The nanobody covers a surface of the flagellar assembly factor FliW, from an unclassified Oribacterium, made up of strands bearing hydrophobic side chains and an adjoining loop rich in acidic and polar residues. All structures and binding effects described here are computed, and none has been measured.

Target sequence: MELQTKDYGSIEYEEEDLFFFPDGLFGFPEIKHFLPLCLNEQEDSTMLLLHGVENPSIAFVVLDPFSIEPNYAPRLTPEELGYLGAGSEAELSYYVTCALKNDYLDNTVNLKCPLVMNPANRRCMQVIMEDSPYDYRKSLREFASIGEE

Starting nanobody: QVQLQESGGGLVAAGGSLRLSCAASGNTDGIGYMGWYRQAPGKERELVASIEDILPPKYADSVKGRFTISRDNAKNTVYLAMASLKPEDTAVYYCAAAEWVLRPLSKSKGGEIDYWGQGTQVTVSS

Predicted starting complex, target first:
Amino acid sequence: MELQTKDYGSIEYEEEDLFFFPDGLFGFPEIKHFLPLCLNEQEDSTMLLLHGVENPSIAFVVLDPFSIEPNYAPRLTPEELGYLGAGSEAELSYYVTCALKNDYLDNTVNLKCPLVMNPANRRCMQVIMEDSPYDYRKSLREFASIGEE
Amino acid sequence: QVQLQESGGGLVAAGGSLRLSCAASGNTDGIGYMGWYRQAPGKERELVASIEDILPPKYADSVKGRFTISRDNAKNTVYLAMASLKPEDTAVYYCAAAEWVLRPLSKSKGGEIDYWGQGTQVTVSS
Repeated sequence: MELQTKDYGSIEYEEEDLFFFPDGLFGFPEIKHFLPLCLNEQEDSTMLLLHGVENPSIAFVVLDPFSIEPNYAPRLTPEELGYLGAGSEAELSYYVTCALKNDYLDNTVNLKCPLVMNPANRRCMQVIMEDSPYDYRKSLREFASIGEE
Repeated sequence: QVQLQESGGGLVAAGGSLRLSCAASGNTDGIGYMGWYRQAPGKERELVASIEDILPPKYADSVKGRFTISRDNAKNTVYLAMASLKPEDTAVYYCAAAEWVLRPLSKSKGGEIDYWGQGTQVTVSS
């Protein structure tokens, strides 16, 4: 299978490469399949481009939130864990959307609404942690691991 | 074609500081990654620090808290500020750069370095 991208050409993939969001993402309920693409893979995949399959004009940059906030503590309800087929938060992978700016220190991440994936089945959902202290738009310069020496 | 030129190496006493520079020239438009690697005598080349446009810099565990990588995008120059230097930091330091590569996560081959500098010697005396 091939995905036509706007800026990166044609990318070959298999069905098992896809992330499945049965309910889509907030604002994009109709896009249920995303192809995770690696950007500049020198080590572990801490950043991905999630490219919409049903609508190839839609893509999101996502980050591993633990790479910028080691104390990140997402909490899921038992219903959300069941939806993902997981026994605990520790079985899941977490990604946060990143809005790009001209200066990368002004890039913002949405720590409040992580994308949560069960790697055993690649089933995904976006979660809203309404009662959490996290922000919808926190700039990278605000993290202790970034912006300072 | 991109060319990388390191500078700032030299001899320094333990506990001292150095600042390495790497200037990139040529067609740099596609470069999405720059970093510093080092190779001590008899050892393999290892990552020291890396920087790219979107994520925080990364550091080897052995240099965390002592080394700082930074980049001046206006000059296509990357820097490595090295503090609290130890004799173990003695090595040839290489600047590295790579172009953006998109692959499916399941088919990722790991990062490939497209361009290397010639290296600059850092010697830390005890």

Residues are numbered sequentially along each chain, without an antibody numbering scheme. Every substitution is in the nanobody, and each variant is compared with its parent sequence, the best design up to that point.

## Position 103

Q: In CDR3, Arg103 forms a backbone-to-backbone hydrogen bond with target Cys38. What does Arg103Ala do?

A: It is predicted to be deleterious, and the variant is set aside. The complex cannot be modelled with confidence. Alanine can make the same backbone bond, so that contact does not explain the loss.

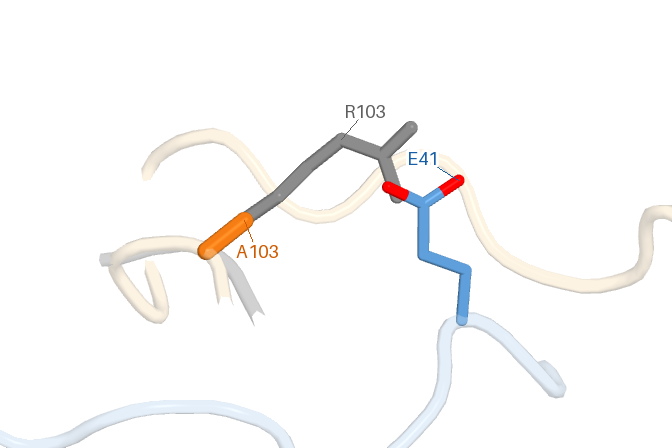
Arg103Ala near target Glu41, with the old side chain gray, the new one orange and target residues blue. Only one of the repeated predictions is pictured each time, with dashes for its possible hydrogen bonds; only those that persist from model to model count as bonds in the text.

## Positions 55, 100 and 112

Q: Leu55 rests on target Leu63, Trp100 lies against target Leu39, Asn40 and Met47, and Glu112 grazes target Gln42. How do Leu55Gly, Trp100Leu and Glu112Ala fare together?

A: They are predicted to be neutral, so the parent sequence stays. Gly55 skims target Tyr104, Leu100 meets target Tyr8 and Leu39, and Ala112 still grazes Gln42. New hydrogen bonds from CDR2 to target Asp44 and Ser45 may offset the lost packing.

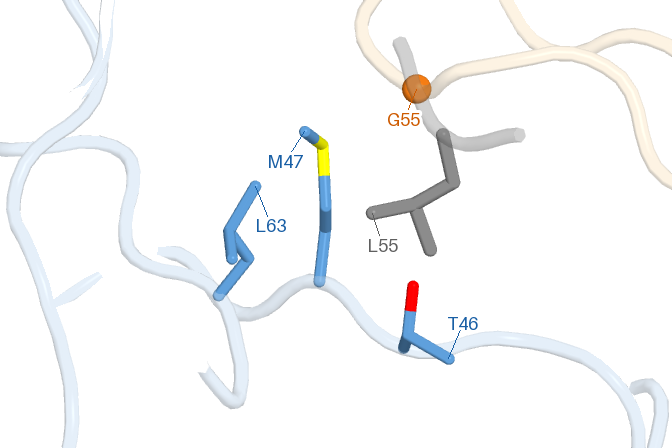
Leu55Gly with target Thr46, Met47 and Leu63.

## Position 100

Q: What if Trp100Phe alone replaces the ring that touches target Leu39, Asn40 and Met47?

A: Predicted affinity rises, and this variant becomes the parent sequence. Phe100 settles against target Tyr8 and Leu39, although the nanobody's Leu55 and Leu102 each lose a contact. The smaller ring probably fits this hydrophobic spot more comfortably.

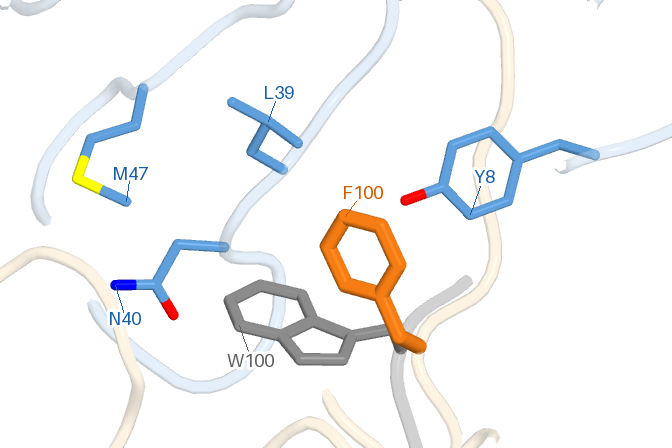
Trp100Phe with target Tyr8, Leu39, Asn40 and Met47.

## Positions 57, 104 and 105

Q: Pro57 touches target Tyr104, and Pro104 sits on target Ile11 and Leu37. Leu105 contacts target Pro36, Cys38 and Leu48, with a backbone hydrogen bond to Pro36. What follows from Pro57Ala, Pro104Val and Leu105Gly?

A: The combination is expected to hurt badly and is dropped. No reliable binding arrangement emerges. Removing two prolines and adding a glycine probably loosens the loops while sacrificing hydrophobic packing, but the individual effects cannot be separated.

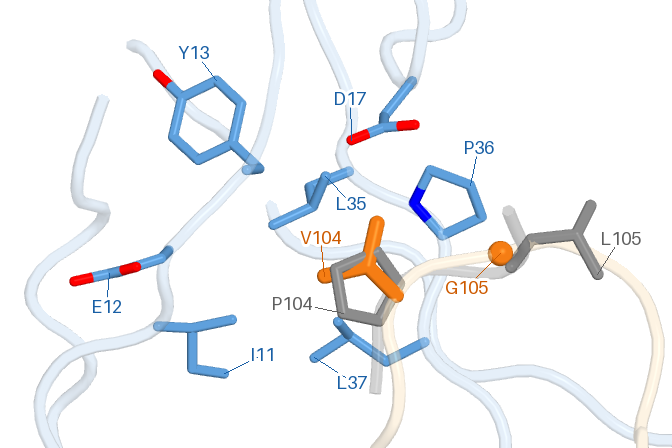
Pro104Val and Leu105Gly with target Ile11, Asp17, Pro36, Leu37 and their neighbors.

## Position 33

Q: Tyr33, in CDR1, leans on target Gln42. What is the effect of Tyr33Leu?

A: It is predicted to be beneficial and is carried forward. Leu33 touches target Glu41 as well as Gln42, and the nanobody's Glu52 gains hydrogen bonds to the backbone of both. The smaller side chain may let this target loop approach CDR2, outweighing contacts lost at nanobody positions 54, 56 and 57.

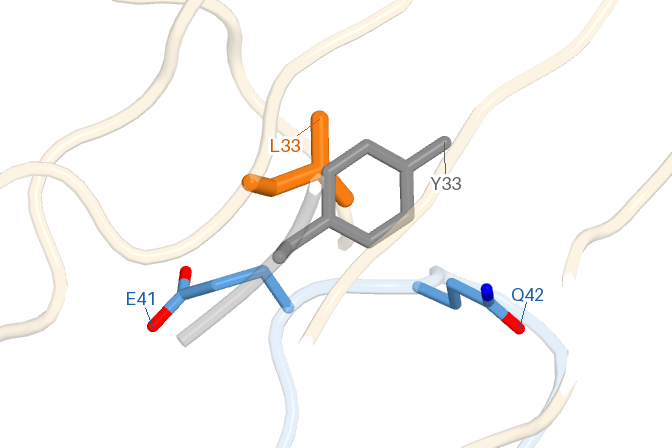
Tyr33Leu with target Glu41 and Gln42.

## Position 102

Q: Leu102 nestles among target Tyr8, Ile11 and Leu37. How does Leu102Trp compare?

A: Predicted affinity falls sharply, so leucine stays. Trp102 leaves Ile11 and spreads across target Tyr8, Leu37 to Leu39, and Met47 to Leu49. Meanwhile, the nanobody's Glu52 loses its hydrogen bonds to the target backbone. The bulky ring seems to gain local contacts at the expense of the fit elsewhere.

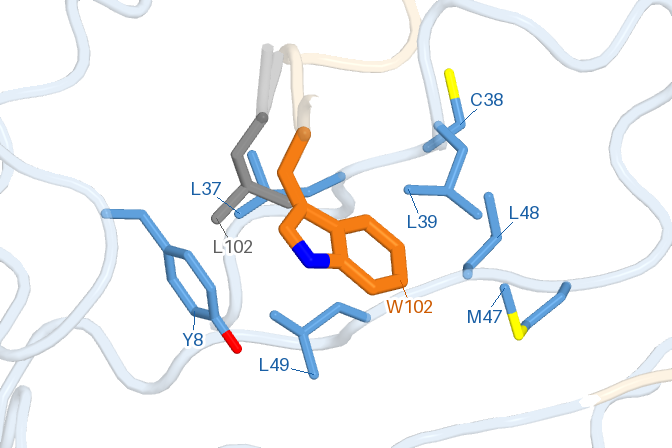
Leu102Trp with target Tyr8, Leu37 to Leu39, and Met47 to Leu49.

## Positions 52, 98 and 108

Q: Glu52 lies along target Asn40 to Gln42, hydrogen bonding to the backbone of Glu41 and Gln42. Ala98 has no lasting contact, and Ser108 brushes target Cys38. What about Glu52Leu, Ala98Leu and Ser108Met?

A: The set is expected to hurt and is not kept. Leu52 retains only target Asn40, Leu98 skims target Gln42, and Met108 reaches target Cys38 and Glu41. Leucine's side chain cannot hydrogen bond, which makes position 52 a plausible contributor.

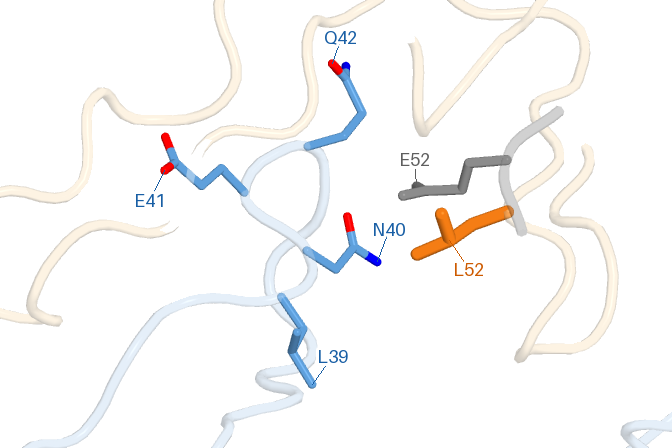
Glu52Leu with target Leu39 to Gln42.

## Position 100

Q: Phe100 now contacts target Tyr8, Leu39 and Glu41. What happens with Phe100Leu?

A: It is predicted to be strongly deleterious, and phenylalanine remains. The variant has no dependable modelled placement. Since leucine was tolerated in a combination replacing tryptophan, phenylalanine's advantage probably lies in its particular size and shape, beyond simply being aromatic.

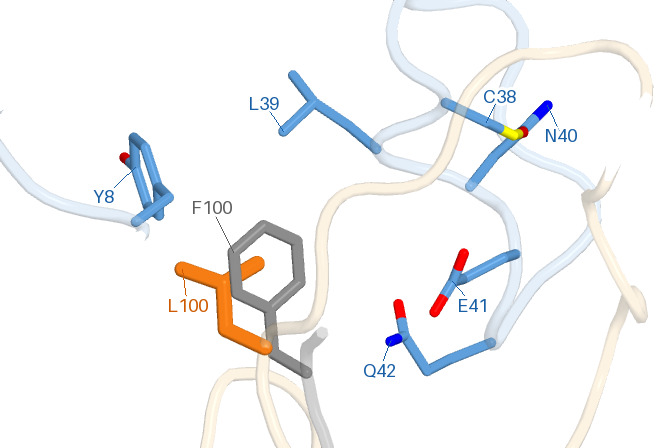
Phe100Leu with target Tyr8 and Cys38 to Gln42.

## Positions 53, 100 and 112

Q: Neither Asp53 nor Glu112 steadily touches the target, while Phe100 meets target Tyr8, Leu39 and Glu41. What do Asp53Phe, Phe100Leu and Glu112Ala do together?

A: Predicted affinity falls steeply, leaving the parent sequence in place. Phe53 and Ala112 find no stable partners, and Leu100 holds only target Leu39. Phe100Leu alone carries a large predicted penalty, so it could account for this one.

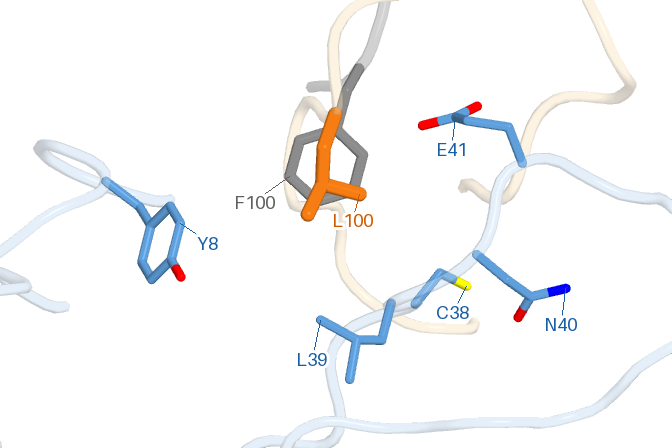
Phe100Leu with target Tyr8 and Cys38 to Glu41.

## Positions 52, 58 and 107

Q: Glu52 hydrogen bonds to the backbone of target Glu41 and Gln42. Lys58 touches target Gln42 and forms a salt bridge with target Asp44, while Lys107 grazes target Glu12. How do Glu52Leu, Lys58Asn and Lys107Arg fare?

A: They are expected to hurt and are discarded. Leu52 only skims target Leu39 and Asn40, Asn58 hydrogen bonds to target Glu43, and Arg107 forms a salt bridge with target Asp17. These gains apparently fail to replace the original polar links to the acidic loop.

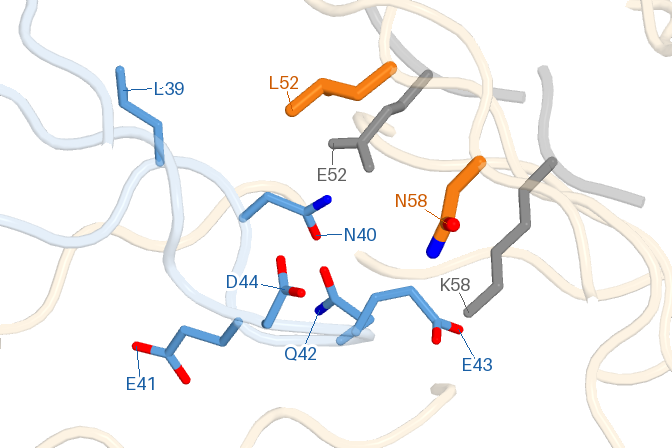
Glu52Leu and Lys58Asn with target Leu39 to Asp44.

## Positions 58, 98 and 104

Q: Lys58 pairs with target Asp44, Ala98 has no steady partner, and Pro104 covers target Ile11 and Leu37. What comes of Lys58Asn, Ala98Leu and Pro104Asn?

A: The variant is predicted to be highly deleterious and goes no further. Asn58 only brushes target Glu43 and Asp44, and Leu98 meets target Asn40. Asn104 hydrogen bonds to target Asp17 and the backbone of target Glu12. Such bonds may be poor compensation for losing hydrophobic packing and a salt bridge.

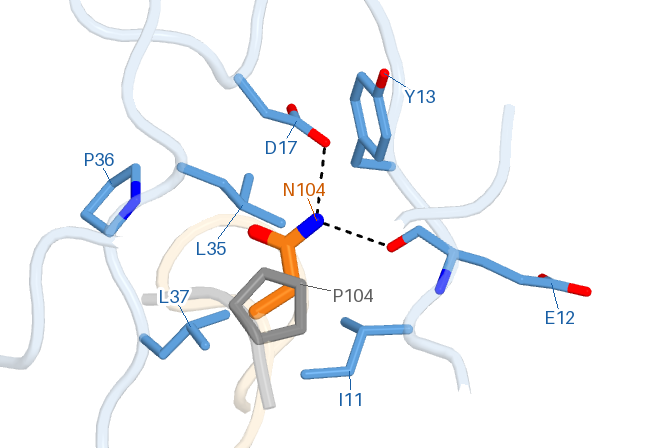
Pro104Asn with target Ile11, Glu12, Asp17, Leu37 and their neighbors.

## Positions 33, 102 and 108

Q: Leu33 touches target Glu41 and Gln42, Leu102 sits among target Tyr8, Ile11 and Leu37, and Ser108 brushes target Cys38. What do Leu33Tyr, Leu102Tyr and Ser108Ile bring?

A: They bring a large fall in predicted affinity and are not adopted. The nanobody shifts on the target. Tyr33 hydrogen bonds to target Asp44, Tyr102 contacts target Tyr8 and Leu39, and Ile108 meets target Cys38 and Glu41. The nanobody's Glu52 again loses its bonds to the target backbone, consistent with the earlier results for rings at 33 and 102.

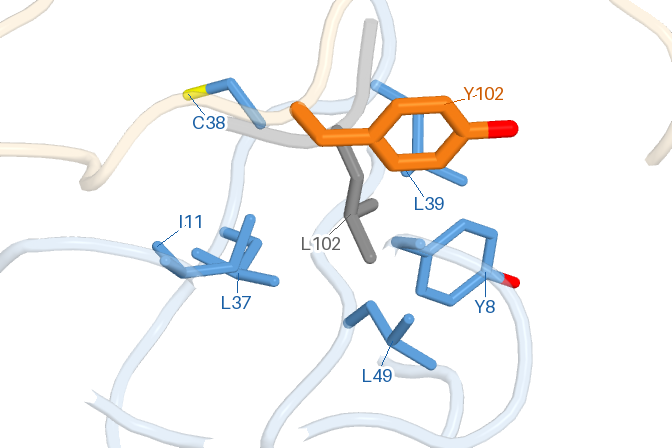
Leu102Tyr with target Tyr8, Ile11, Leu37 to Leu39, and Leu49.

## Position 98

Q: Ala98 makes no lasting target contact. What does Ala98Leu do by itself?

A: It is expected to hurt, so alanine is retained. Leu98 has no steady partner either, and the nanobody's Glu52 trades its bonds to the target backbone for another hydrogen bond to target Gln42. Added bulk at the base of CDR3 may disturb neighboring residues.

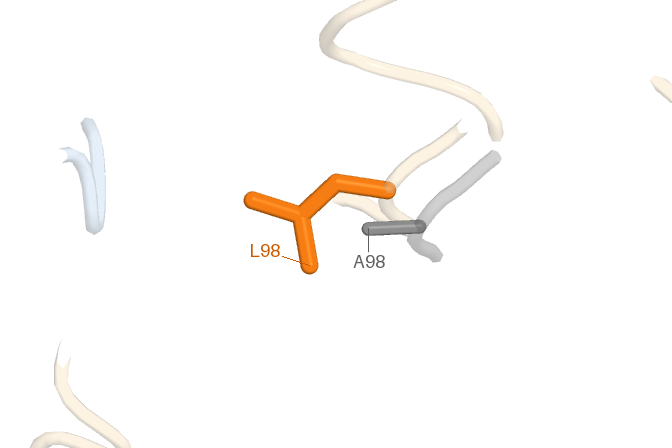
Ala98Leu, with no target residue close enough to be drawn.

## Position 53

Q: Asp53 also lacks a stable target contact. How does Asp53Phe fare alone?

A: Predicted affinity falls, and the parent sequence stands. Phe53 stays clear of the target, while the nanobody's Ile54 leaves target Asn40 and its Pro56 loses a hydrogen bond to target Gln42. Aspartate may help hold CDR2 in shape.

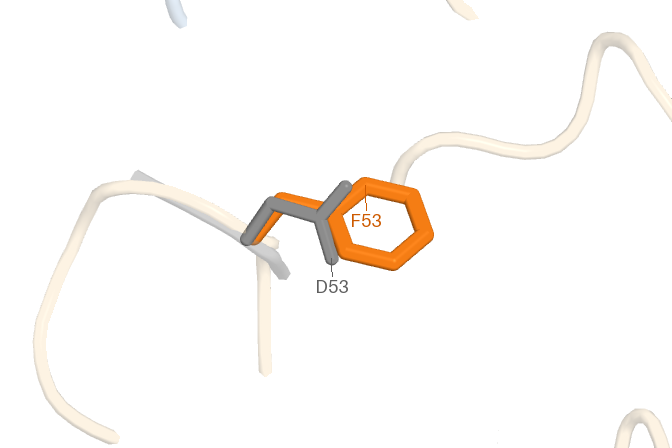
Asp53Phe, with no target residue close enough to be drawn.

## Position 56

Q: Pro56 rests on target Tyr104, and its backbone hydrogen bonds to target Gln42. What is the effect of Pro56Leu?

A: It is predicted to be deleterious, so proline stays. Leu56 touches target Tyr104 and target Leu105, but the hydrogen bond disappears. Proline's rigidity probably helps orient the backbone for that bond.

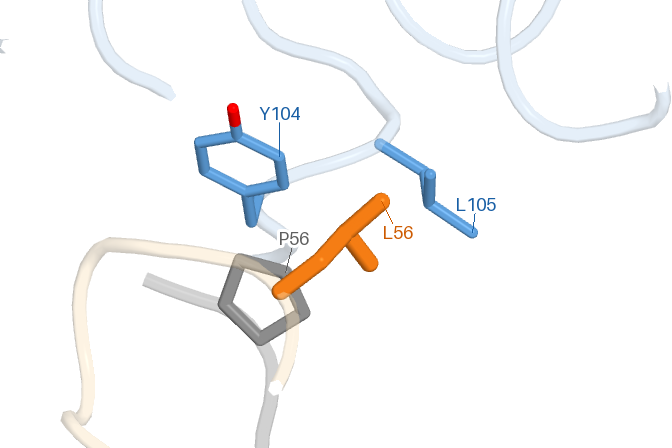
Pro56Leu with target Tyr104 and Leu105.

## Positions 50, 108 and 110

Q: Ser50, Ser108 and Gly110 lightly touch target Gln42, Cys38 and Glu43, respectively. What happens with Ser50Glu, Ser108Ala and Gly110Leu?

A: Together they are expected to help, and all three are kept. Glu50 packs against target Gln42 and Leu110 against target Glu41, while Ala108 still just brushes target Cys38. The nanobody's Leu55 loses contact with target Tyr104. Fuller packing around the acidic loop may explain the gain, though no single substitution can be credited.

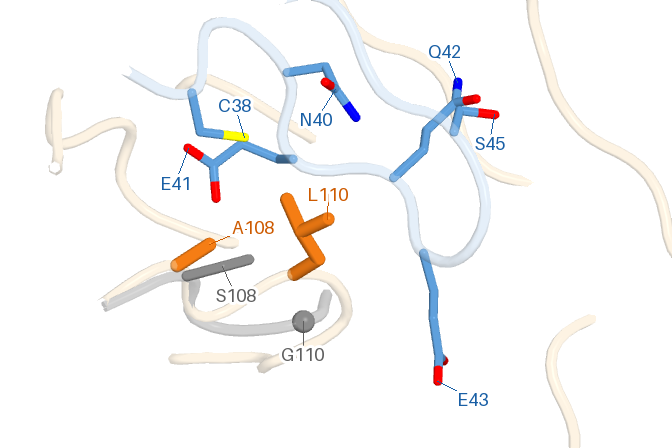
Gly110Leu and Ser108Ala with target Cys38, Asn40 to Glu43, and Ser45.

## What the predictions favor

The best design carries Tyr33Leu, Ser50Glu, Trp100Phe, Ser108Ala and Gly110Leu. It is predicted to bind far better than the starting nanobody, with moderate confidence in the modelled interface.

Final nanobody: QVQLQESGGGLVAAGGSLRLSCAASGNTDGIGLMGWYRQAPGKERELVAEIEDILPPKYADSVKGRFTISRDNAKNTVYLAMASLKPEDTAVYYCAAAEFVLRPLSKAKLGEIDYWGQGTQVTVSS

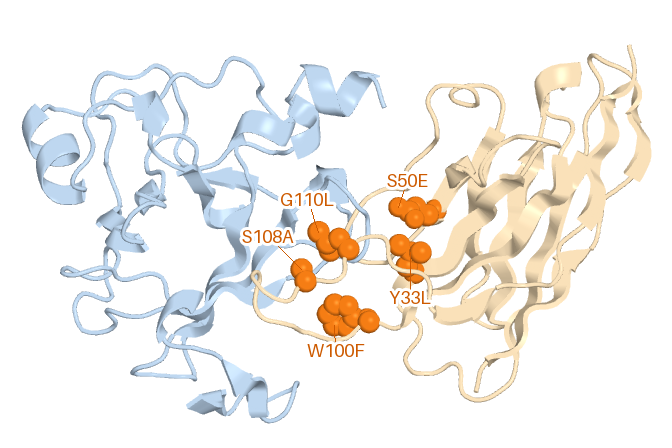
The final complex, with the target pale blue, the nanobody pale orange and side chains that differ from the start as orange spheres.

Along the target's strands, the predictions favor closely fitted hydrophobic side chains in CDR3: Phe100 on target Leu39, Leu102 among target Tyr8, Ile11 and Leu37, Pro104 on target Ile11 and Leu37, and Leu105 on target Pro36 and Leu48. The backbones of nanobody Arg103, Leu105 and Gly111 hydrogen bond to target Cys38, Pro36 and Glu41, respectively, while nanobody Ser106 and Lys107 engage target Asp17.

At the acidic loop, they favor Glu52 bonding to the target backbone, a compact Leu33 beside it, a rigid Pro56 near target Gln42 and a positive Lys58 facing target Asp44. Glu50 and Leu110 add packing, although their support, like that for Lys58, Glu52, Pro104 and Leu105, comes from combined substitutions.

The predictions argue against large rings at nanobody positions 33 and 102, leucine or tryptophan in place of Phe100, alanine at 103, and hydrophobic bulk at 53 or 98. Extra contacts tend not to pay when they cost the hydrogen bonds to target Glu41 and Gln42.